Editing a minibinder against an Emdodecavirus tail fiber assembly protein

The target is a tail fiber assembly protein from Emdodecavirus, or possibly one domain of it.

Target sequence: MIIYNYHPETKILIGADEADESPLEPGVYLIPAHATTIEPPEPLDGKYIVFLGNEWGYAEVPQTPPAPPVYVPPLPGEVTSVSARQFKLQLYYTGILEIVNGWAQTQPVPVQLAYEYSSTFVKNDPMMRQGFTDLGFTEEQMDDFFNAAALL

Starting binder sequence: GDDDENLSDAEYKKLANQYFKAMRRLRRRQKKERMSPEELEAWRRRNEKLIRRFRRALKRRLAQ

A model of the two together, with the target as the first chain:
Amino acid sequence: MIIYNYHPETKILIGADEADESPLEPGVYLIPAHATTIEPPEPLDGKYIVFLGNEWGYAEVPQTPPAPPVYVPPLPGEVTSVSARQFKLQLYYTGILEIVNGWAQTQPVPVQLAYEYSSTFVKNDPMMRQGFTDLGFTEEQMDDFFNAAALL
Amino acid sequence: GDDDENLSDAEYKKLANQYFKAMRRLRRRQKKERMSPEELEAWRRRNEKLIRRFRRALKRRLAQ
Repeated sequence: MIIYNYHPETKILIGADEADESPLEPGVYLIPAHATTIEPPEPLDGKYIVFLGNEWGYAEVPQTPPAPPVYVPPLPGEVTSVSARQFKLQLYYTGILEIVNGWAQTQPVPVQLAYEYSSTFVKNDPMMRQGFTDLGFTEEQMDDFFNAAALL
Repeated sequence: GDDDENLSDAEYKKLANQYFKAMRRLRRRQKKERMSPEELEAWRRRNEKLIRRFRRALKRRLAQ
């Protein structure tokens, strides 16, 4: 039985696989977490395929180049993530929460879900970095934001 | 008022730099001593003109 895996956080289609048949129940297949039997639509240039829960959809490919694939370990003592509370309080105290909320609603579904439902906001997450770039912020400004938010 | 003009990319970057400089000063103060919610609101009020100008510029930039 063909299954289609998607990323647990972004819901982006990863690829196809074969589900294992249950050794205890013939004809019953073992579906892993974050997989579906629903066939994805045809790929479109400039978009990637996202699982929306009961169906597939499309999301925009980021407009800026992705971060290099080479992992760069954080420096000792470096802020690497903050809680959703810290992130949104920082937006509030620095006066841009409403604008960023509105901006998030215009973003592709994976960004909307990450912004709305994540409990932890990770600085080096490619989606986070793309979000700051789209807001017109530099990497140094992103660091400043997270360093300040970590103190809330 | 001064809040209706579109900023060039260079002008936006200068304003963003001022906004984040204020944020770095806030962080330095928070590191020295924990700020209460009341103190954080006071900081926001003291920087209200800068925050308001940057918020408008950011809104216009995102609408493009």

All structures and binding changes here come from computer predictions, not from measurements.

Step 1 is Lys59Leu, which leaves predicted binding essentially unchanged. Lys59, on the binder's second helix, rests against the target's Ile99, and leucine does the same. The contact probably needs only a stretch of hydrocarbon, which either side chain supplies. The starting design remains the parent, meaning the best design so far and the base for the next edit.

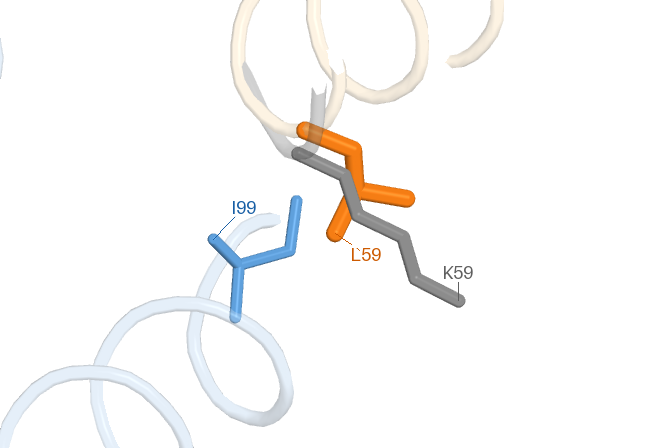
Lys59Leu beside target Ile99, with the old side chain in gray, the new one in orange and the target in blue. In every panel, a dashed line is a polar contact in that particular model; the text counts only contacts that most of the models share.

Step 2, Gln30Phe/Arg34Leu, gives a weaker predicted binder than the parent. Gln30, on the first helix, lies against the target's Leu151, while Arg34 sits in the connecting loop without a lasting target contact. The variant cannot be placed reliably on the target. The ring may be too bulky, or the loop may tolerate leucine poorly, and we keep neither edit.

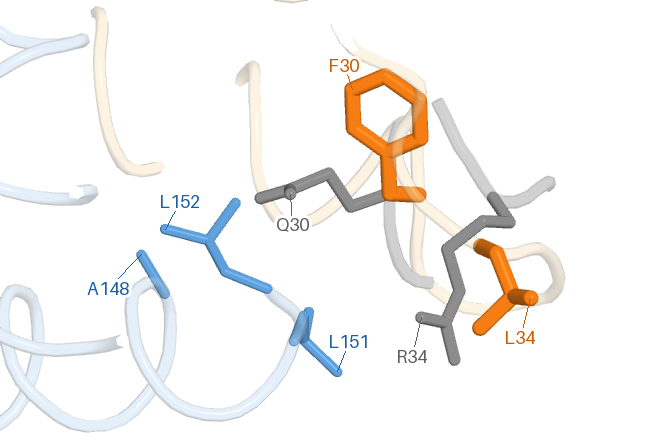
Gln30Phe/Arg34Leu overlaid on the parent's pose, near target Ala148, Leu151 and Leu152.

With Phe20Tyr/Leu40Trp in step 3, modelled binding moves sharply downward. In the parent, Phe20 on the first helix meets the target's Phe137 and Gln141, and Leu40 on the second meets Tyr93 and Leu152. Both replacements are larger and add a polar group, so crowding at either site is plausible. With no trustworthy pose, we cannot tell which matters more.

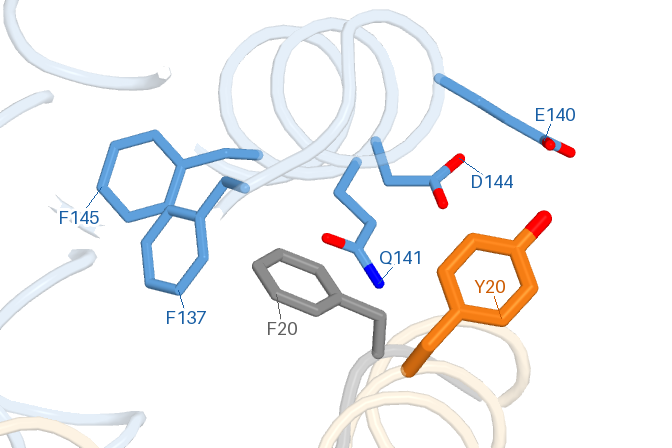
Phe20Tyr overlaid on the parent's pose, near target Phe137, Gln141 and Phe145.

For step 4, Phe54Asp, the binding outlook is strongly negative. Phe54, on the second helix, covers the target's Ile96 and Phe137, and without it the model finds no dependable binding arrangement. Aspartate removes the ring and offers a charge to a greasy patch. Pulling a carboxylate out of water with nothing to pair it with is costly, which likely contributes to the loss.

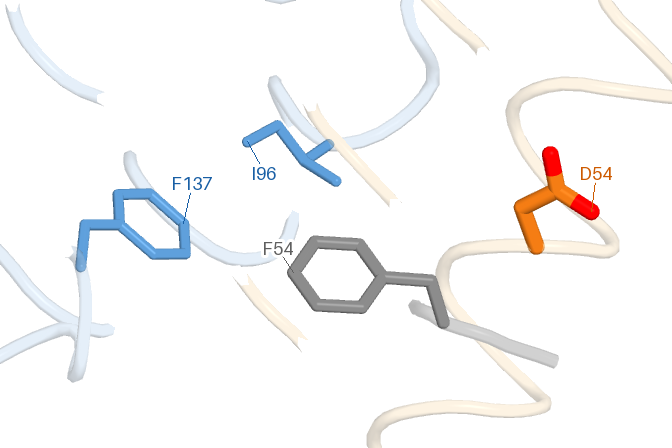
Phe54Asp overlaid on the parent's pose, beside target Ile96 and Phe137.

In step 5, Leu40Ile weakens predicted binding. Leucine's fit against the target's Tyr93 and Leu152 gives way to an uncertain pose. Isoleucine is the same size and similarly hydrophobic, but it branches closer to the backbone and is less comfortable in a helix. That suggests shape matters here as well as greasiness.

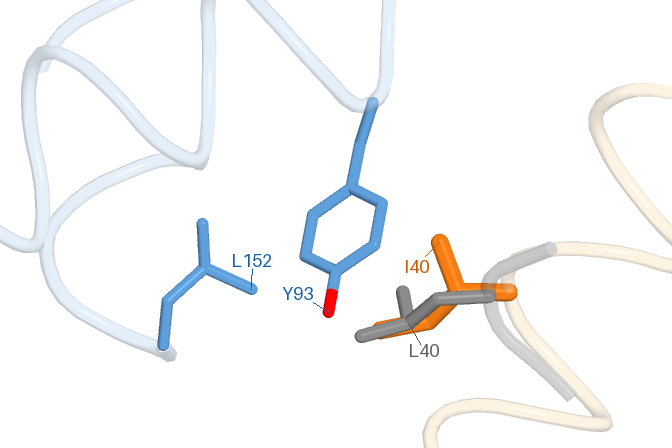
Leu40Ile beside target Tyr93 and Leu152.

The step 6 binder, with Arg44Glu/Phe54Tyr, is predicted to be weaker than the parent. Arg44, on the second helix, lies along the target's Tyr92 and Tyr93 and hydrogen bonds to both the side chain and backbone of Tyr92. Glutamate is shorter, cannot donate those bonds and makes no consistent contact. The binder's Tyr54 only grazes Ile96 and Leu135.

The whole binder also shifts. Its Arg61 gains a hydrogen bond to the target's Asp134 backbone, but its first helix loses a hydrogen bond to Thr94 and contacts with Phe145 and Asn147. Either edit could be responsible, and both are dropped.

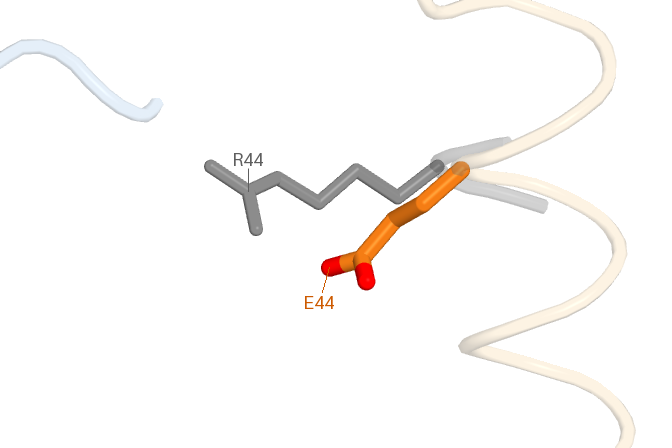
Arg44Glu, with the old binder overlaid on the new pose and no target residue near enough to draw.

After Ile51Glu in step 7, computed binding falls far below the parent's. Ile51, midway along the second helix, sits over the target's Thr94 and Gly95, and the variant has no reliable pose. Glycine has no side chain, so a neighbor can come right up to the backbone. That close approach probably suits a nonpolar group much better than a carboxylate that needs water.

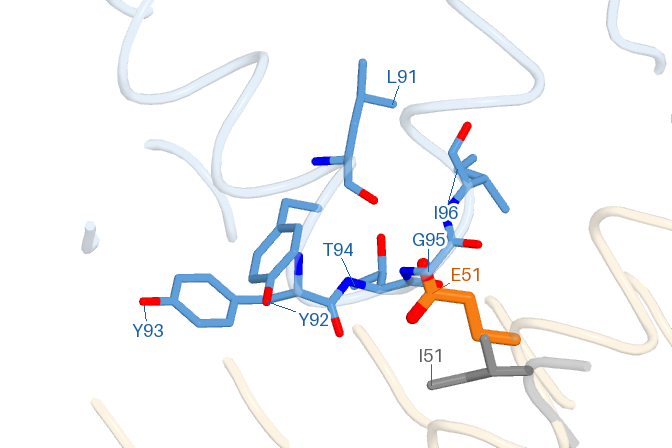
Ile51Glu overlaid on the parent's pose, near target Thr94, Gly95 and Ile96.

Step 8, Lys21Ala/Lys59Arg, has a positive binding outlook and becomes the new parent. Position 21, on the first helix, makes no lasting target contact with either side chain, and Arg59 rests on the target's Ile99 just as lysine did. The contacts therefore don't explain the gain. Alanine may stabilize the helix, or arginine may cover Ile99 better, but the pair cannot be separated.

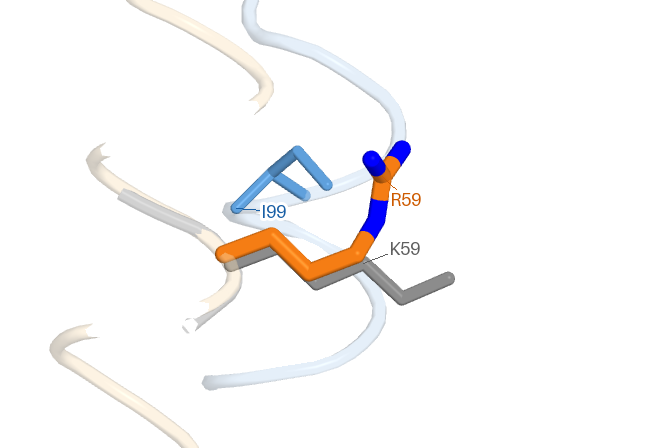
Lys59Arg beside target Ile99.

In step 9, Pro37Lys/Leu40Phe greatly weakens predicted binding. At the start of the second helix, position 37 only brushes the target's Tyr93 before and after, and Phe40 keeps leucine's partners, Tyr93 and Leu152. Nearby, though, the binder's Glu41 loses its hydrogen bond and packing with Tyr92, and its Arg27 leaves Ala148. Binder Arg34 also comes close to target Arg85, a like charge.

New contacts from the binder's Phe20 to Asp144 and its Arg24 to Glu140 evidently don't compensate. The larger ring or the loss of proline may be disturbing this end of the binder, so the parent stands.

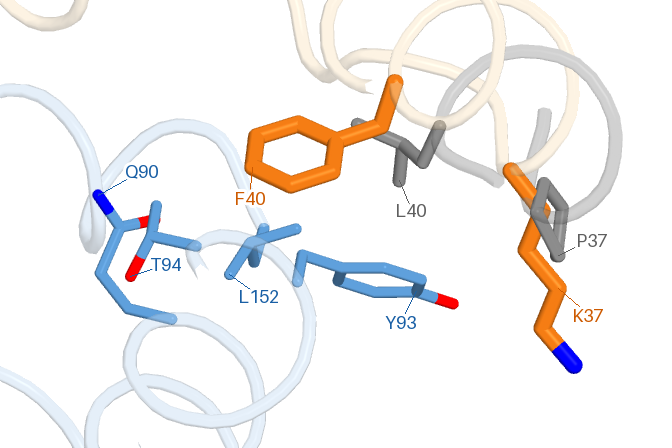
Pro37Lys/Leu40Phe near target Tyr93, Thr94 and Leu152.

Step 10, Leu40Ile/Phe54Tyr, again yields a weaker predicted binder than the parent. Ile40 keeps the target's Tyr93 but misses Leu152, while Tyr54 keeps Ile96 but misses Phe137. The first helix loses hydrogen bonds to Gln141 and Thr94, along with its Phe145 contact. Binder Arg24 and Arg27 gain salt bridges to Glu140 and Asp144, respectively, but exposed ion pairs may be poor payment for lost packing. Since Leu40Ile already hurt alone, the tyrosine's share is unclear.

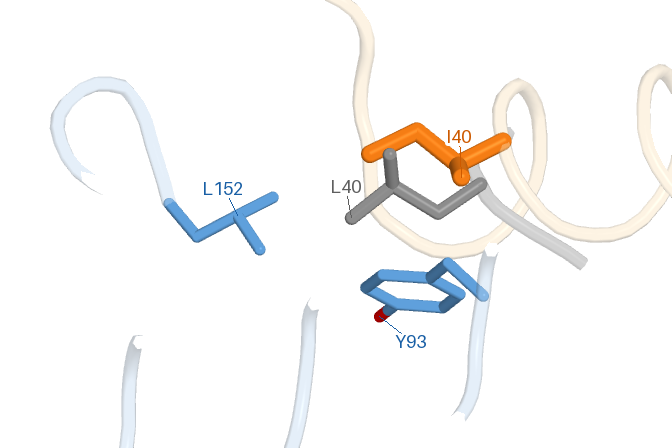
Leu40Ile in the double variant, beside target Tyr93 and Leu152.

With Asn17His/Arg55Ile in step 11, modelled binding moves downward. Asn17, on the first helix, hydrogen bonds to the target's Gln141, whereas histidine finds no regular partner. Arg55, on the second helix, bonds to the Gly95 backbone and leans on Ile99. Isoleucine touches Gly95, Ile96 and Ile99 but has no side chain donor.

The binder's Tyr19 also loses packing and a hydrogen bond at Thr94, and its Met23 leaves Phe145, while its Arg27 gains a salt bridge to Asp144. The added hydrophobic contact seems not to cover these losses, and both edits are discarded.

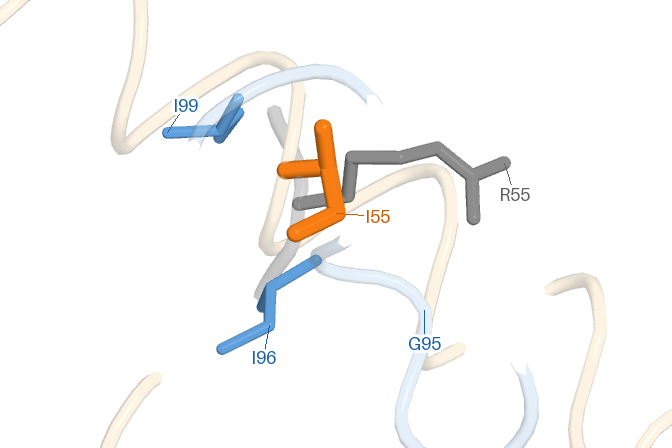
Arg55Ile beside target Gly95, Ile96 and Ile99.

For step 12, Gln30Leu, the binding outlook is positive, and the edit joins the parent. Glutamine touched only the target's Leu151, whereas leucine reaches Leu152 too. Replacing an amide with hydrocarbon plausibly suits these nonpolar neighbors. Phenylalanine here fared worse in step 2, which could indicate a size limit, although it came with a loop edit.

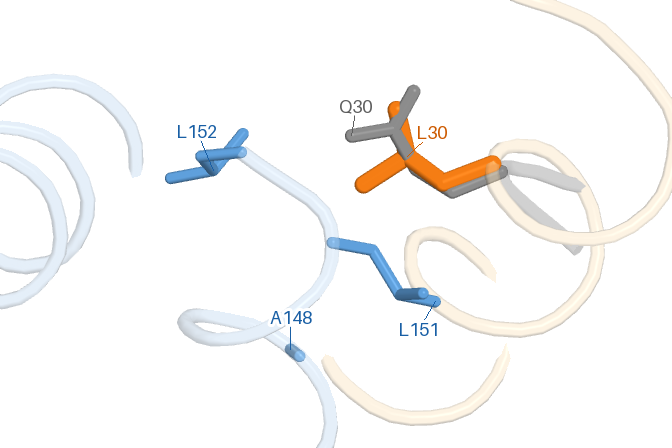
Gln30Leu near target Ala148, Leu151 and Leu152.

Step 13, Gly1Ser, makes no real difference to predicted binding. Neither residue engages the target from the binder's N-terminal loop, so a small change here has little to act on. The parent keeps its glycine.

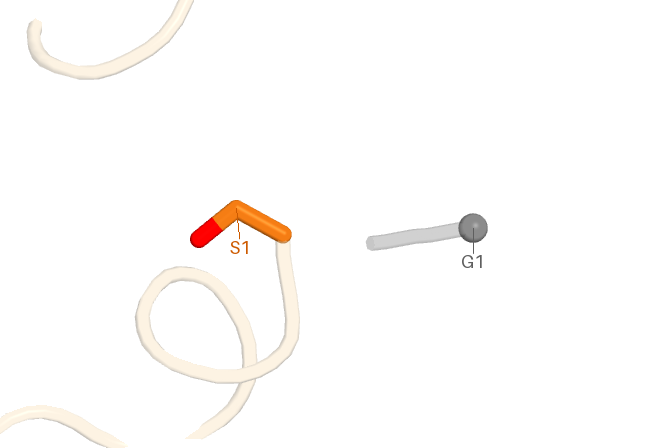
Gly1Ser, with the old binder overlaid on the new pose and no target residue within drawing range.

The step 14 binder, with Pro37Ser/Leu58Glu, is predicted to be far weaker than the parent. Pro37 only skims the target's Tyr93, but Leu58, on the second helix, nestles among Ile96, Ile99 and Leu135. The variant's placement is uncertain. A charge in that hydrophobic cluster is the likelier cause, by analogy with steps 4 and 7, though losing the proline may contribute.

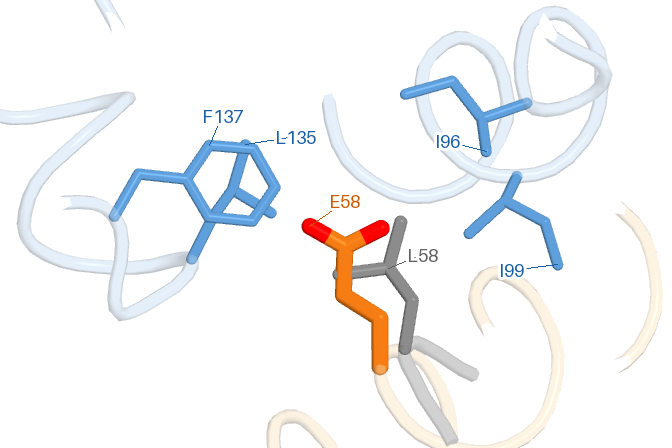
Leu58Glu overlaid on the parent's pose, among target Ile96, Ile99, Leu135 and Phe137.

After Arg24Lys/Arg59Tyr in step 15, computed binding drops steeply. Arg24, on the first helix, lies against the target's Asp144 and forms a salt bridge with it. Lysine keeps both interactions and also pairs with Glu140, while Tyr59 still touches Ile99. These contacts don't account for the drop, and neither edit can be singled out. Both are left behind.

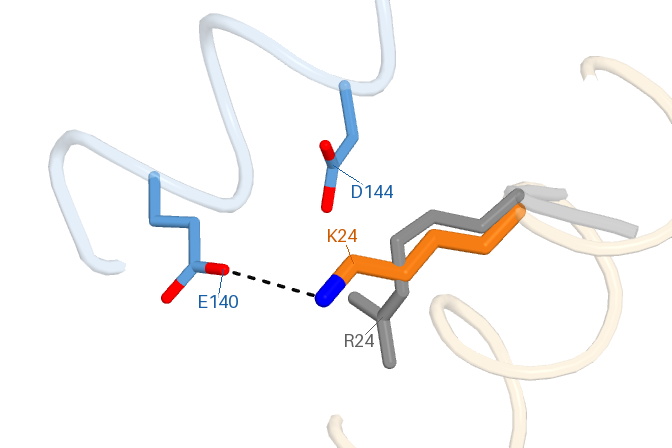
Arg24Lys beside target Glu140 and Asp144.

For step 16, Arg24Gln/Glu41Asp, the binding outlook is strongly negative. Gln24 still touches the target's Asp144, but a neutral hydrogen bond replaces the salt bridge. On the second helix, Glu41 hydrogen bonds to Tyr92 and lies against both Tyr92 and Tyr93. Aspartate, one carbon shorter, hardly reaches them. The binder's Tyr19 picks up Ile96, but lost charge at one site and lost reach at the other may both outweigh that.

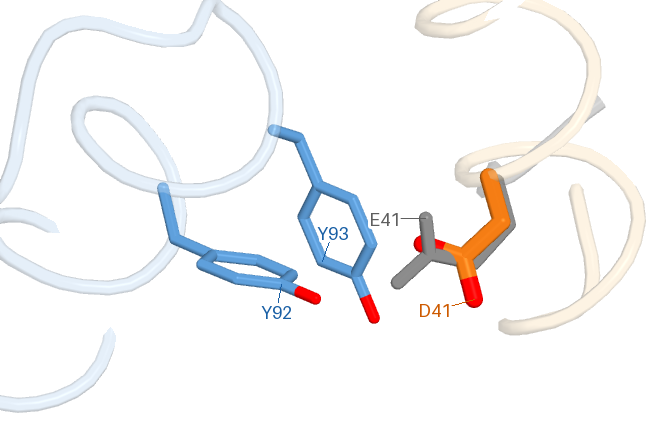
Glu41Asp beside target Tyr92 and Tyr93.

In step 17, Lys13Gln strengthens predicted binding and is carried forward. Lys13, early in the first helix, has no persistent target contact. Glutamine hydrogen bonds to the target's Gly136 backbone and to Gln141, and the binder's Tyr12 and Arg61 now settle against Gly136 as well. An amide can both donate and accept hydrogen bonds, which probably suits this polar edge of the site.

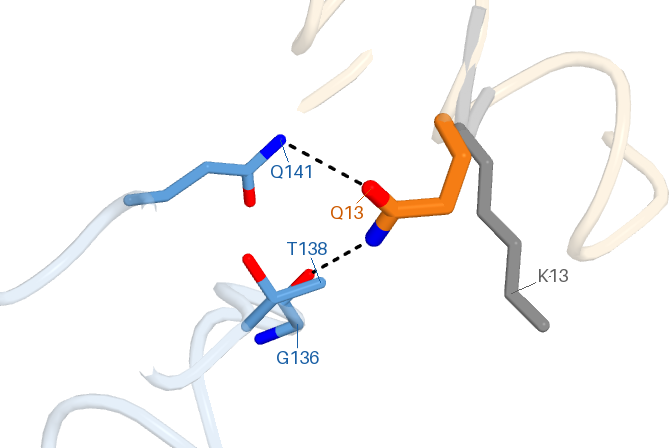
Lys13Gln near target Gly136, Thr138 and Gln141, with the old binder overlaid on the new pose.

Step 18, Met23Ile/Arg27Thr, gives a stronger predicted binder and becomes the parent. Both positions are on the first helix. Met23 spans the target's Thr94 and Phe145, while isoleucine keeps only Thr94 and the binder's Phe20 takes up contact with Phe145. Thr27 touches Asn147 and Ala148 just as arginine did. Shorter, less flexible side chains may seat the helix more snugly, but the credit belongs to the pair.

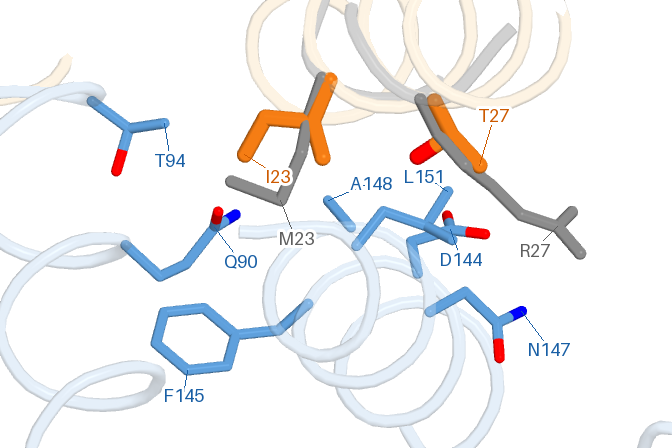
Met23Ile/Arg27Thr near target Thr94, Phe145, Asn147 and Ala148.

With Leu62His in step 19, modelled binding moves downward. Leu62, near the end of the second helix, touches the target's Trp103 and Leu135, but histidine keeps only Trp103. The binder's Phe20 loses Phe145 and its Arg61 loses Gly136, although its Arg44 bonds to the Tyr92 backbone. A flat, polar ring probably fills this nonpolar site less well, and leucine stays.

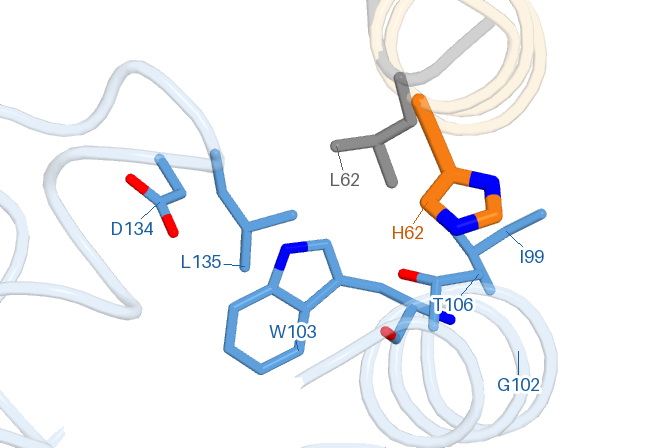
Leu62His near target Ile99, Trp103 and Leu135.

The best design overall is the one from step 18, carrying Lys13Gln/Lys21Ala/Met23Ile/Arg27Thr/Gln30Leu/Lys59Arg. It is predicted to bind far better than the starting design, and its interface is modelled with confidence.

Final binder sequence: GDDDENLSDAEYQKLANQYFAAIRRLTRRLKKERMSPEELEAWRRRNEKLIRRFRRALRRRLAQ

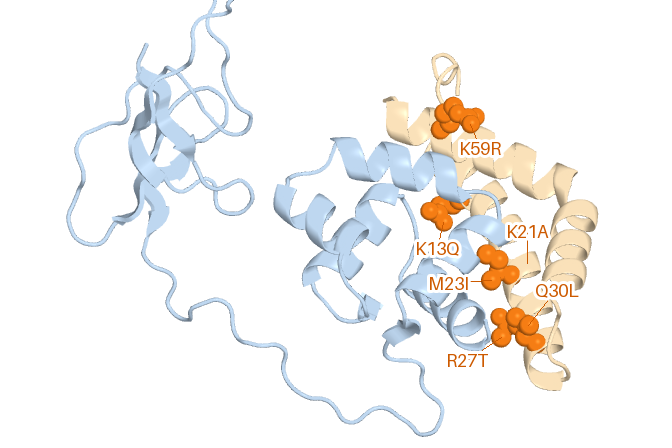
The whole final complex, with the target in pale blue, the binder in pale orange and side chains that differ from the start as orange spheres.

For this target, the predictions favor a hydrophobic face on the binder's second helix: Ile51 over the target's Thr94 and Gly95, Phe54 on Ile96 and Phe137, Leu58 among Ile96, Ile99 and Leu135, and Leu62 against Trp103 and Leu135. They also favor leucine at binder position 40, against Tyr93 and Leu152, and at 30, against Leu151, although the latter's extra contact with Leu152 does not persist in the final model. On the first helix, the best design places Phe20 against the target's Phe137 and Phe145, with compact residues at 23 and 27.

Around that core, the predictions favor polar side chains with the right reach. Binder Gln13 bonds to the target's Gly136 backbone and Gln141, Asn17 to Gln141, Glu41 and Arg44 to Tyr92, and Arg55 to the Gly95 backbone, while Arg24 pairs with Asp144. Of these, only Gln13 is supported by an isolated edit. Binder Tyr12, Tyr19 and Trp43 also touch the target but were never varied.

The predictions argue most strongly against acidic residues at binder positions 51 and 54, and probably 58. They also disfavor isoleucine at 40 and histidine at 62, and, with less certainty, aromatic rings at 40 and replacing either Arg24 or Glu41. An extra salt bridge is no guarantee of progress, since several variants gain one and are still predicted to bind worse.